# Fitting a minibinder to 7,8-dihydroneopterin aldolase

How can a helical binder grip a surface that mixes aromatic rings, acidic side chains and proline-rich loops? It must cover nonpolar atoms without leaving polar groups stranded. The target here is 7,8-dihydroneopterin aldolase from Actinomycetota, and the binder has 89 residues. All structures and binding outcomes are computational estimates, with none measured.

Target: MTDSITLTGLRVNAHHGVYDFEKENGQDFVIDVTVWLDLLQAAASDDVTQTIHYGTLAEEVAAAAAHNPVDLIETVAERIAKVVLAHPPALRVQVTVHKPQAPISVPFTDVAVQITRSRP

Starting binder: SNLSPAERAGLARRKRGLREVYRALLRLLRRYRRYLSPEDIAAFYALVRKLDEGAREGVDEAEYQRLLREAREIAVEFRRKKAAQEAAQ

This is the structural model for those sequences.
């Protein structure tokens, strides 16, 4: 399966992190999602019920990323993957969680965790 | 390893002091970020992480004073970076 929907650059402010100052202040995270599904039927019929509404998907991903602070962005990525795979047409998802303001003591541009999950 | 009441009070004071310092430093970073290199920001977070750990675990008076000195030095450096950049405009 090569068909997919992509959401790129979903910015959320959230309080994930291991340090108390991260939990207090929060920071911006950036989320990218690719979900694989069969788009042939939706395209053939022009029928939104045969796909995933990307506006709804974006809102759900943003909410999953923003709430219930956790220590690890791996946990955030897993939570997002579960939300995406709850859509019945979704076969596989790749989630990238970026933490560009991570309090790292060496110079860097970005750090991210990327996971891929398939329907059980 | 029983601490006297005076020792416990000193520890609590130093923990509160370190929290106040890293909060102030984070406000300073927000104001000065555009004048700082990636190396400056990395050094800043090296210190803030130590302050955060000290606020949780506690530090003795010598380490407390050392951390306060490091914090003042970073604040001075931020002001120097701003002044230098503004003079070059």
């Amino acid at each position: 399966m090569t068909d997919s929907i992509t959401l790129t650059g979903l910015r959320v402010n959230a309080h994930h992190g291991v340090y108390d100052f991260e939990k207090e202040n929060g920071q911006d995270f950036v989320i990218d999602v690719t979900v694989w599904l069969d788009l042939l039927q939706a395209a053939a019929s022009d029928d939104v019920t045969q796909t995933i509404h990307y506006g709804t998907l974006a809102e759900e991903v943003a909410a999953a990323a923003a709430h219930n602070p956790v220590d690890l962005i791996e946990t955030v990525a897993e939570r997002i993957a579960k939300v995406v795979l709850a859509h019945p047409p979704a076969l596989r998802v790749q989630v990238t969680v970026h933490k560009p303001q991570a309090p790292i003591s060496v110079p860097f541009t970005d750090v991210a965790v990327q996971i891929t999950r398939s329907r059980p | 390893s029983n601490l006297s009441p005076a020792e416990r009070a000193g520890l609590a004071r130093r923990k509160r002091g370190l929290r106040e310092v890293y909060r102030a430093l984070l406000r300073l970073l927000r104001r000065y970020r555009r004048y700082l290199s990636p190396e400056d920001i990395a050094a800043f977070y090296a210190l803030v992480r130590k302050l955060d750990e000290g606020a949780r675990e506690g530090v003795d008076e010598a380490e407390y004073q050392r951390l306060l000195r490091e914090a003042r030095e970073i604040a001075v450096e931020f002001r120097r970076k701003k002044a230098a950049q503004e003079a070059a405009q």

Each mutant is built on and compared with the baseline, the best design so far. Residues belong to the binder unless marked as the target's.

## Mutant 1

Problem: What does L26F/A55K do?

Solution: Predicted affinity is much lower. L26, on helix 1, lies against target F21, while A55, on helix 2, has no regular partner. The mutant has no reliable pose to show which swap is responsible.

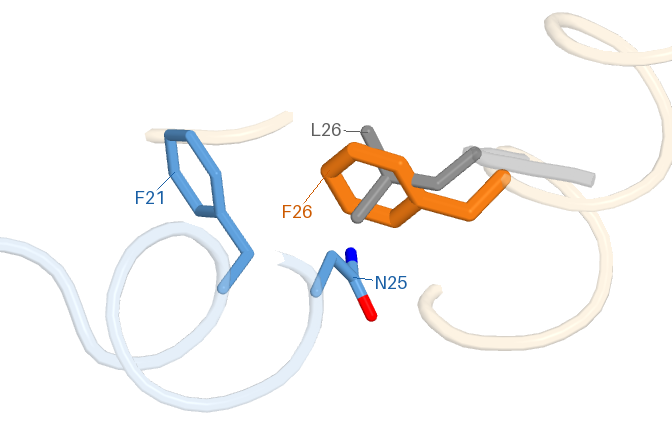
L26F near target F21 and N25, with the old side chain gray, the new one orange and target residues blue. Here and below, any dashes link polar atoms that lie close in one sampled model; a bond that most other predictions lack is treated as absent in the text.

## Mutant 2

Problem: How does I41R/Y45F, on helix 2, fare?

Solution: It is far inferior by the score. Y45 covers target F21 and P103, whereas I41 makes no lasting contact. The pair adds a charge and removes a hydroxyl, but the uncertain pose leaves the cause open.

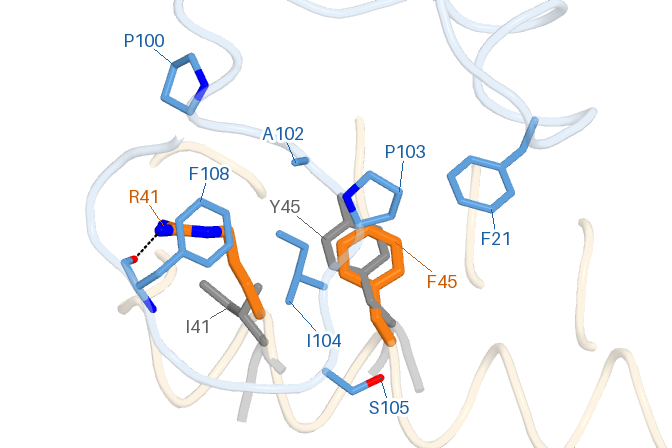
I41R/Y45F near target F21, P103 and S105.

## Mutant 3

Problem: What follows from R23F/A46N?

Solution: The predicted effect is strongly negative, with no dependable pose. R23, on helix 1, forms a salt bridge with target E24 that phenylalanine cannot replace, a plausible cost. A46 only grazes target S105 in the baseline.

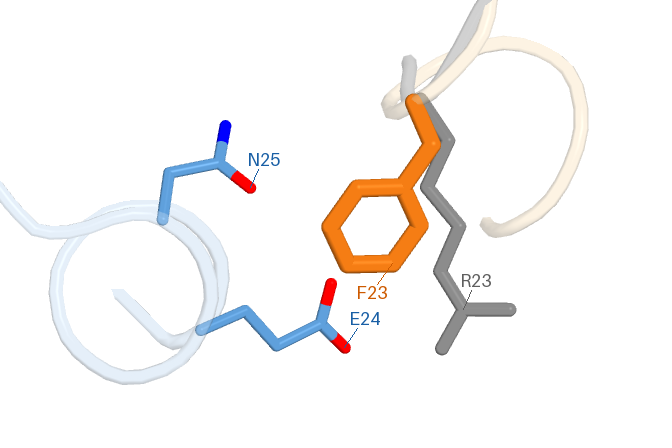
R23F, overlaid on the baseline pose, near target E24 and N25.

## Mutant 4

Problem: How does E39V/Y45K compare?

Solution: It is predicted to be highly deleterious, and its placement is uncertain. On helix 2, E39 meets target P107 and Y45 meets target F21 and P103. Lysine's charge may suit those nonpolar rings poorly.

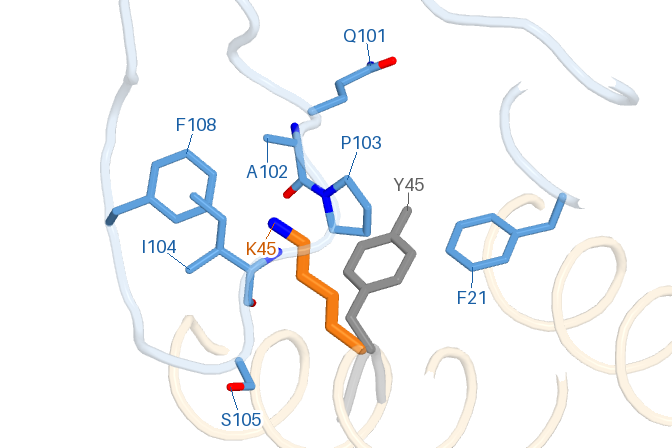
Y45K, overlaid on the baseline pose, near target F21 and P103.

## Mutant 5

Problem: What happens with Y22Q/E39S?

Solution: Predicted affinity is far lower. The smaller side chains scarcely reach their partners, target F21 for position 22 on helix 1 and target P107 for position 39. R49 also loses target Y19 and F21, and a new contact between R33 and target Q101 apparently cannot compensate.

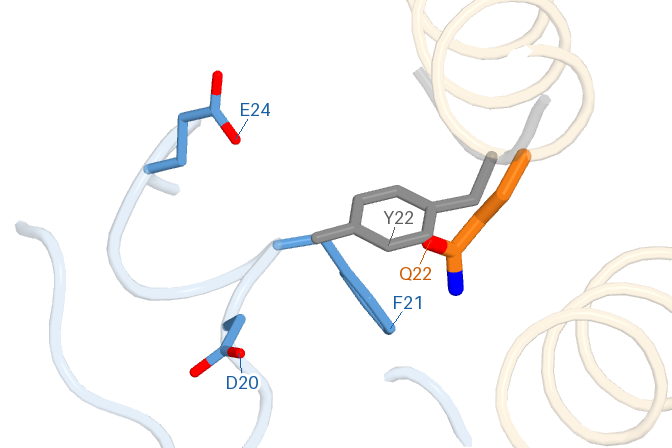
Y22Q near target D20, F21 and E24.

## Mutant 6

Problem: What does L26F/R49I do?

Solution: It is superior by the score and becomes the baseline. F26 keeps leucine's contact with target F21. On helix 2, I49 still rests on target Y19 but gives up arginine's contact with target F21 and its hydrogen bonds to target Y19 and S105. Nonpolar packing may suit this aromatic patch, though neither swap is tested alone.

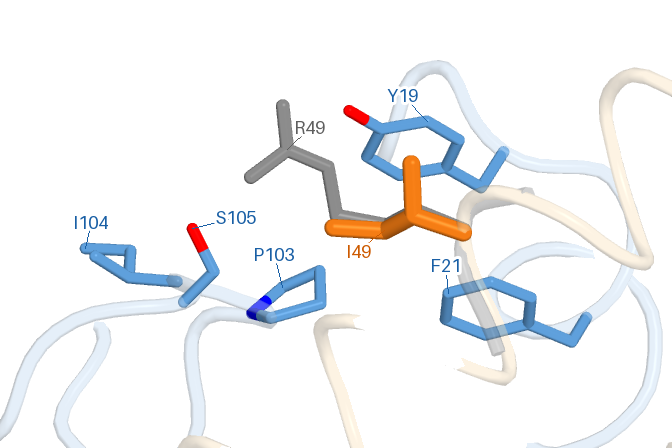
R49I near target Y19, F21 and S105.

## Mutant 7

Problem: How does Y45F/Q85R fare?

Solution: The predicted effect is strongly negative. The binder docks differently, with position 45 leaving target P103 for target E60, V83 and A86. Position 85, on helix 3, has no consistent contact before or after.

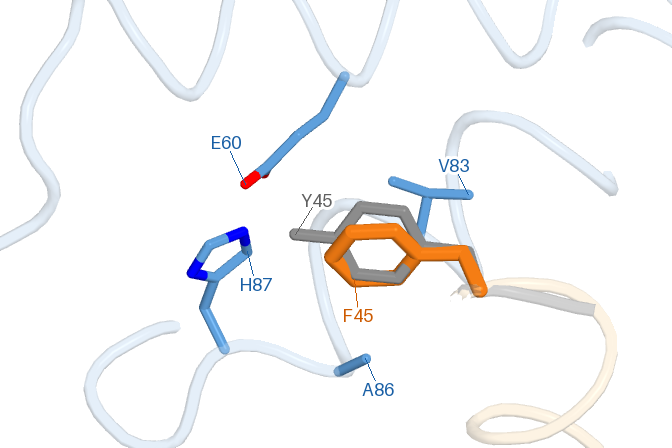
Y45F near target E60, V83 and A86, with the baseline overlaid on the mutant pose.

## Mutant 8

Problem: What follows from Y45F/A46D?

Solution: Predicted affinity is lower. The pose shifts, placing F45 against target E60, V83, A86 and H87. Position 46 exchanges a glancing touch on target S105 for a hydrogen bond to target H67. New contacts need not make a better interface.

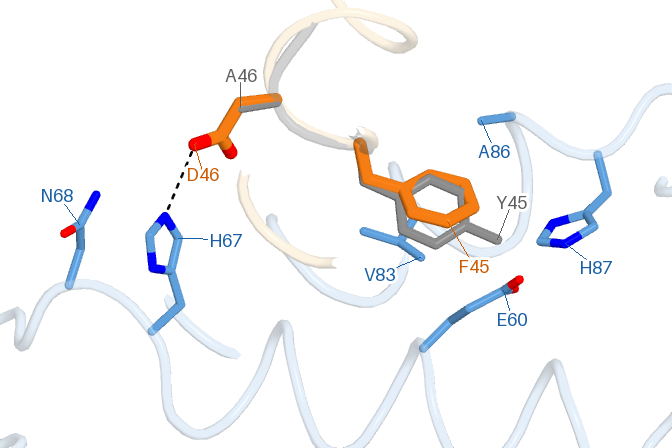
Y45F/A46D near target E60, H67 and V83, with the baseline overlaid on the mutant pose.

## Mutant 9

Problem: How does P38L/Y45F compare?

Solution: It is far inferior by the score. P38, on helix 2, only brushes target P107, whereas L38 meets target E59 and A63 in another pose. F45 again moves to target E60, V83 and A86, apparently a less favorable site.

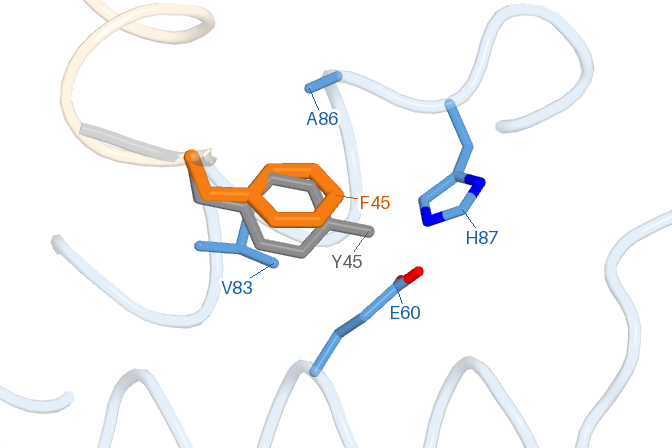
Y45F near target E60, V83 and A86, with the baseline overlaid on the mutant pose.

## Mutant 10

Problem: What happens with Y22Q/Y45F?

Solution: The pair is predicted to be deleterious. F45 keeps target P103 and adds target F21. Q22 still touches target F21 but lacks the hydrogen bond that Y22 makes to target E24 in this baseline. Both mutants carrying Y22Q lose ground, suggesting that tyrosine is useful here.

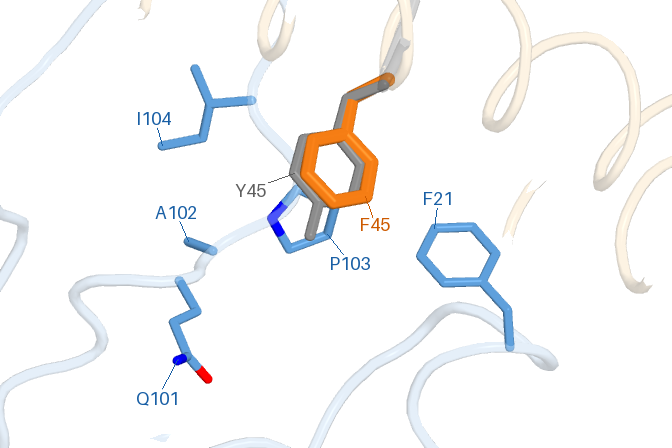
Y45F near target F21 and P103.

## Mutant 11

Problem: What does P38Y/I49L do?

Solution: The predicted effect is negative. Y38 reaches target T109, and L49 adds target F21 to the contact with target Y19. However, D52 on helix 2 loses both its contact with target Y19 and its hydrogen bond to the target D20 backbone, which may outweigh the gains.

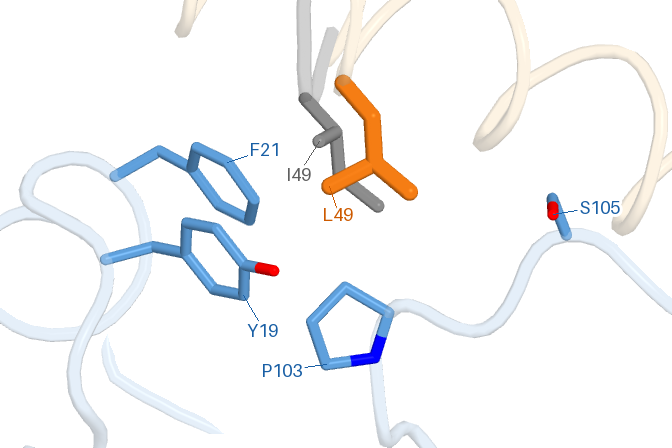
I49L near target Y19 and F21.

## Mutant 12

Problem: How does Y45L/D52Q fare?

Solution: Predicted affinity is much lower, and no clear pose emerges. Y45L removes the ring against target P103. D52Q relieves a like-charge pairing with target D20, but its longer side chain may miss aspartate's hydrogen bonds to the backbone of target D20 and F21.

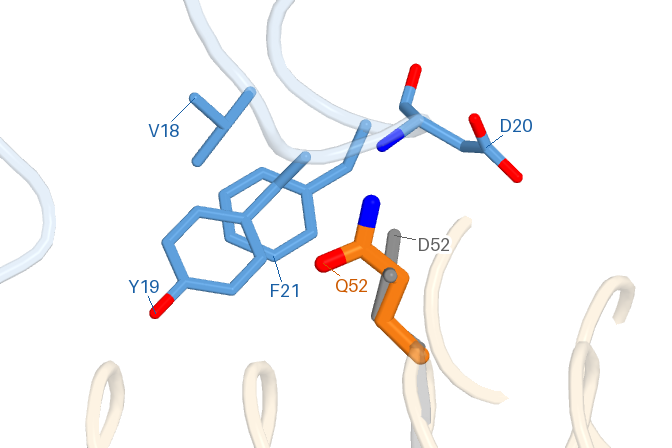
D52Q, overlaid on the baseline pose, near target Y19, D20 and F21.

## Mutant 13

Problem: What follows from R23Y/P38V?

Solution: The mutant is far inferior by the score and cannot be placed reliably. P38 has only slight contact with target P107 to lose, so removing the salt bridge to target E24 seems the likelier cost.

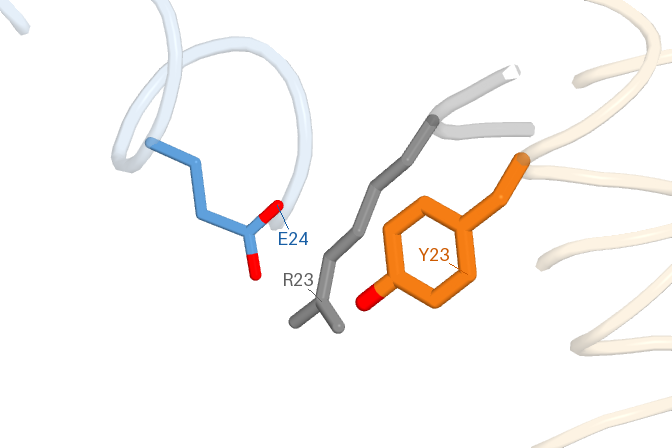
R23Y near target E24.

## Mutant 14

Problem: How does R23M/I49F compare?

Solution: It is predicted to be highly deleterious. M23 touches target E24 without pairing charges, although R19 supplies a substitute salt bridge. F49 extends beyond target Y19 to target F21, P103 and S105, and P38 settles onto target P107. Yet D52 loses target Y19 and its bond to the target D20 backbone, as in mutant 11, so reshaping position 49 may displace it.

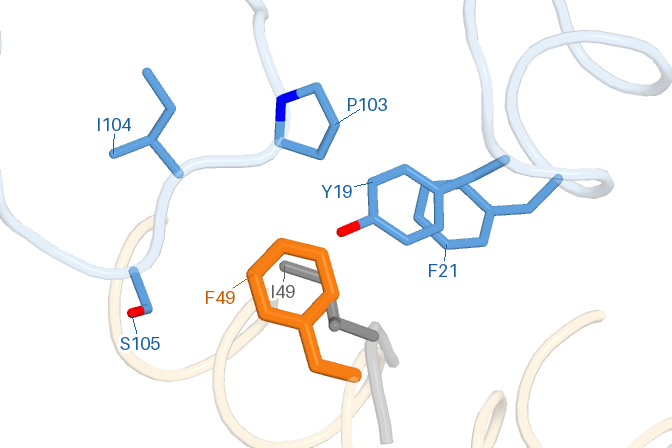
I49F near target Y19, F21, P103 and S105.

## Mutant 15

Problem: What happens with F26M/A42L?

Solution: Predicted affinity is far lower, with no trustworthy pose. A42, on helix 2, sits against target S105, V106 and P107, where leucine may be too bulky. Losing the F26 ring beside target F21 could also contribute.

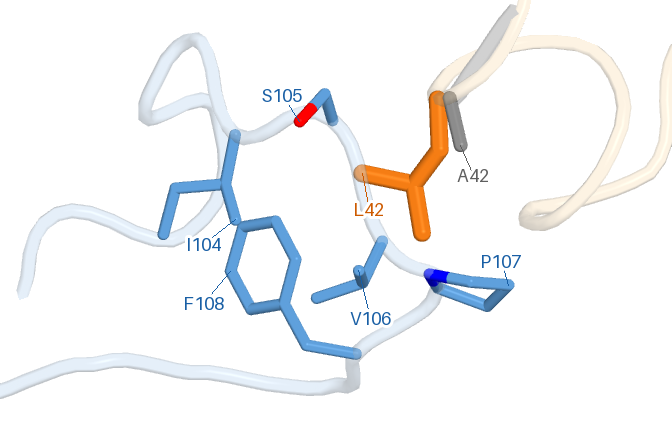
A42L, overlaid on the baseline pose, near target S105, V106 and P107.

## Mutant 16

Problem: What does F26Y/D52G do?

Solution: The predicted effect is strongly negative, and the pose is unresolved. F26Y adds a hydroxyl to the ring facing target F21. Glycine cannot reproduce the D52 side chain's bonds to the target backbone, and may also loosen helix 2.

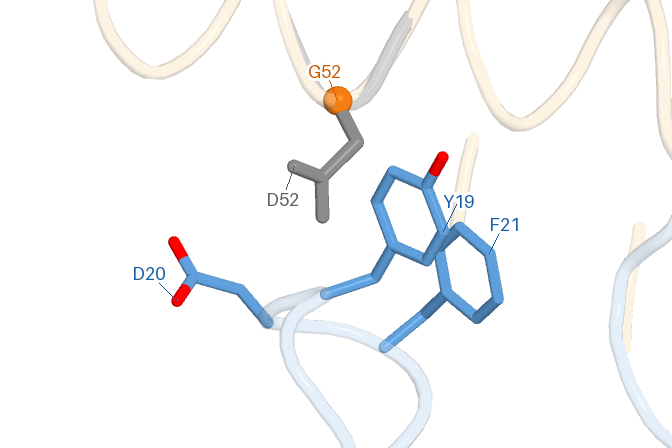
D52G, overlaid on the baseline pose, near target Y19, D20 and F21.

## Mutant 17

Problem: How does P38Y/V48W fare?

Solution: It is much inferior by the score, without a convincing pose. V48, on helix 2, adjoins target F21, and tryptophan may crowd that ring. P38Y, near target P107, also appears in an earlier setback and could share the blame.

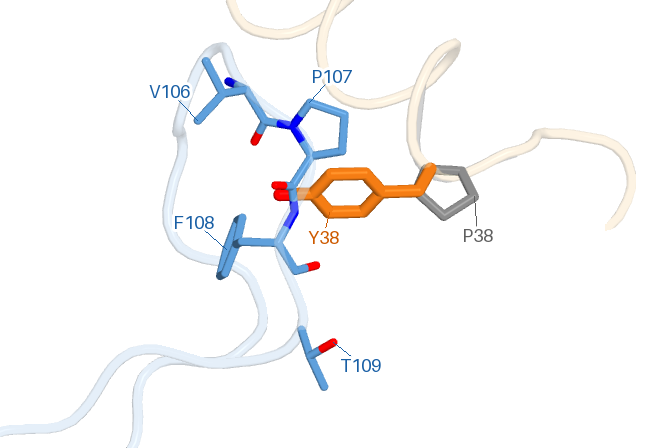
P38Y, overlaid on the baseline pose, near target P107 and T109.

## Mutant 18

Problem: What follows from A46I/V48T?

Solution: Predicted affinity is much lower, and the placement is doubtful. Isoleucine adds bulk where A46 skims target S105, while threonine puts a hydroxyl on the nonpolar side chain facing target F21. Either could disturb the fit.

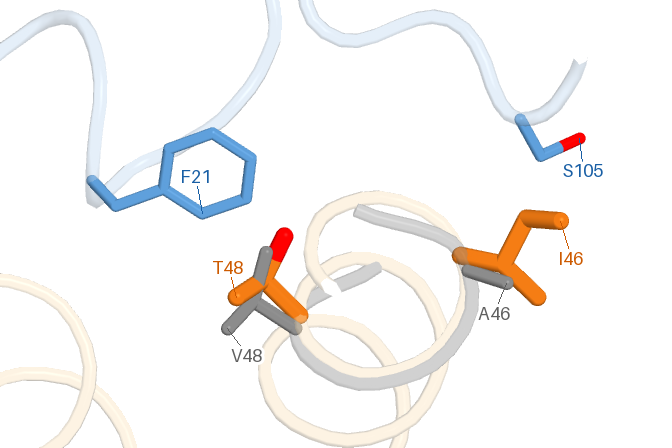
A46I/V48T, overlaid on the baseline pose, near target F21 and S105.

## Mutant 19

Problem: How does L29Q/Y45F compare?

Solution: The pair is predicted to be beneficial and becomes the baseline. F45 keeps tyrosine's contact with target P103, and position 29, on helix 1, has no stable target contact before or after. These contacts do not explain the gain. Y45F accompanies losses in every other pairing, so its effect cannot be separated from its partner's.

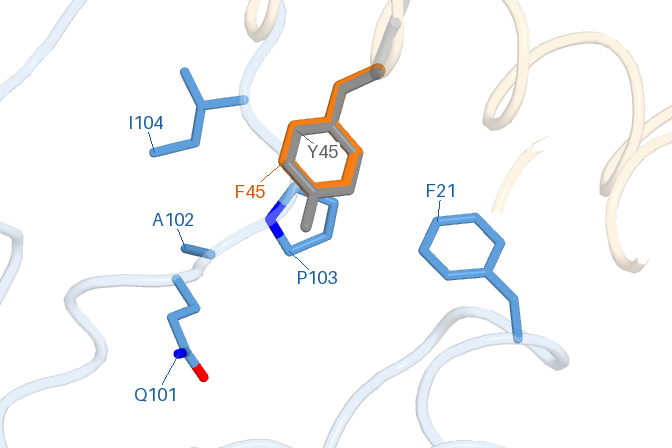
Y45F near target F21 and P103.

## What the target wants

The best design is mutant 19, which carries L26F/L29Q/Y45F/R49I. It is far superior to the start by the score, and its modelled interface is confident.

Final binder: SNLSPAERAGLARRKRGLREVYRALFRLQRRYRRYLSPEDIAAFFALVIKLDEGAREGVDEAEYQRLLREAREIAVEFRRKKAAQEAAQ

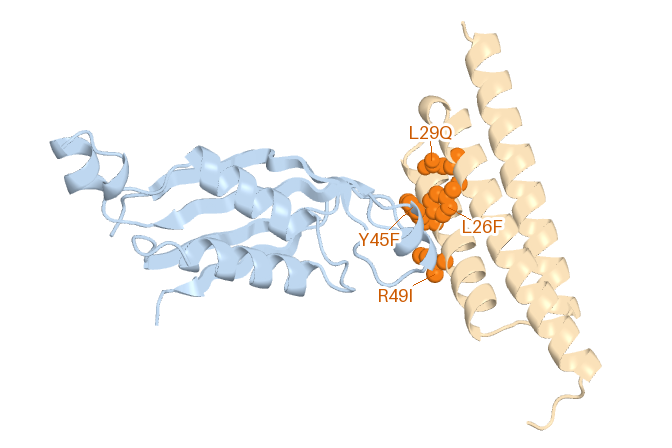
The final complex, with the target pale blue, the binder pale orange and side chains that differ from the start as orange spheres.

The predictions favor a largely nonpolar surround for target F21, formed by aromatic Y22 and F26 and compact V48, with branched I49 against target Y19. Along the target's proline-rich loop, they favor an aromatic ring at position 45 against P103 and a small side chain at 42 against S105 through P107, with binder E39 alongside.

The favored polar anchors are R23 and Y22, both engaging target E24, and D52, which bonds to the backbone of target D20 and F21 despite the nearby negative charge.

Because swaps come in pairs, the cautions are inferences. The predictions argue against removing those anchors, adding bulk at 42, 46 or 48, making 45 charged or 48 polar, and widening the reach of position 49 at the expense of D52.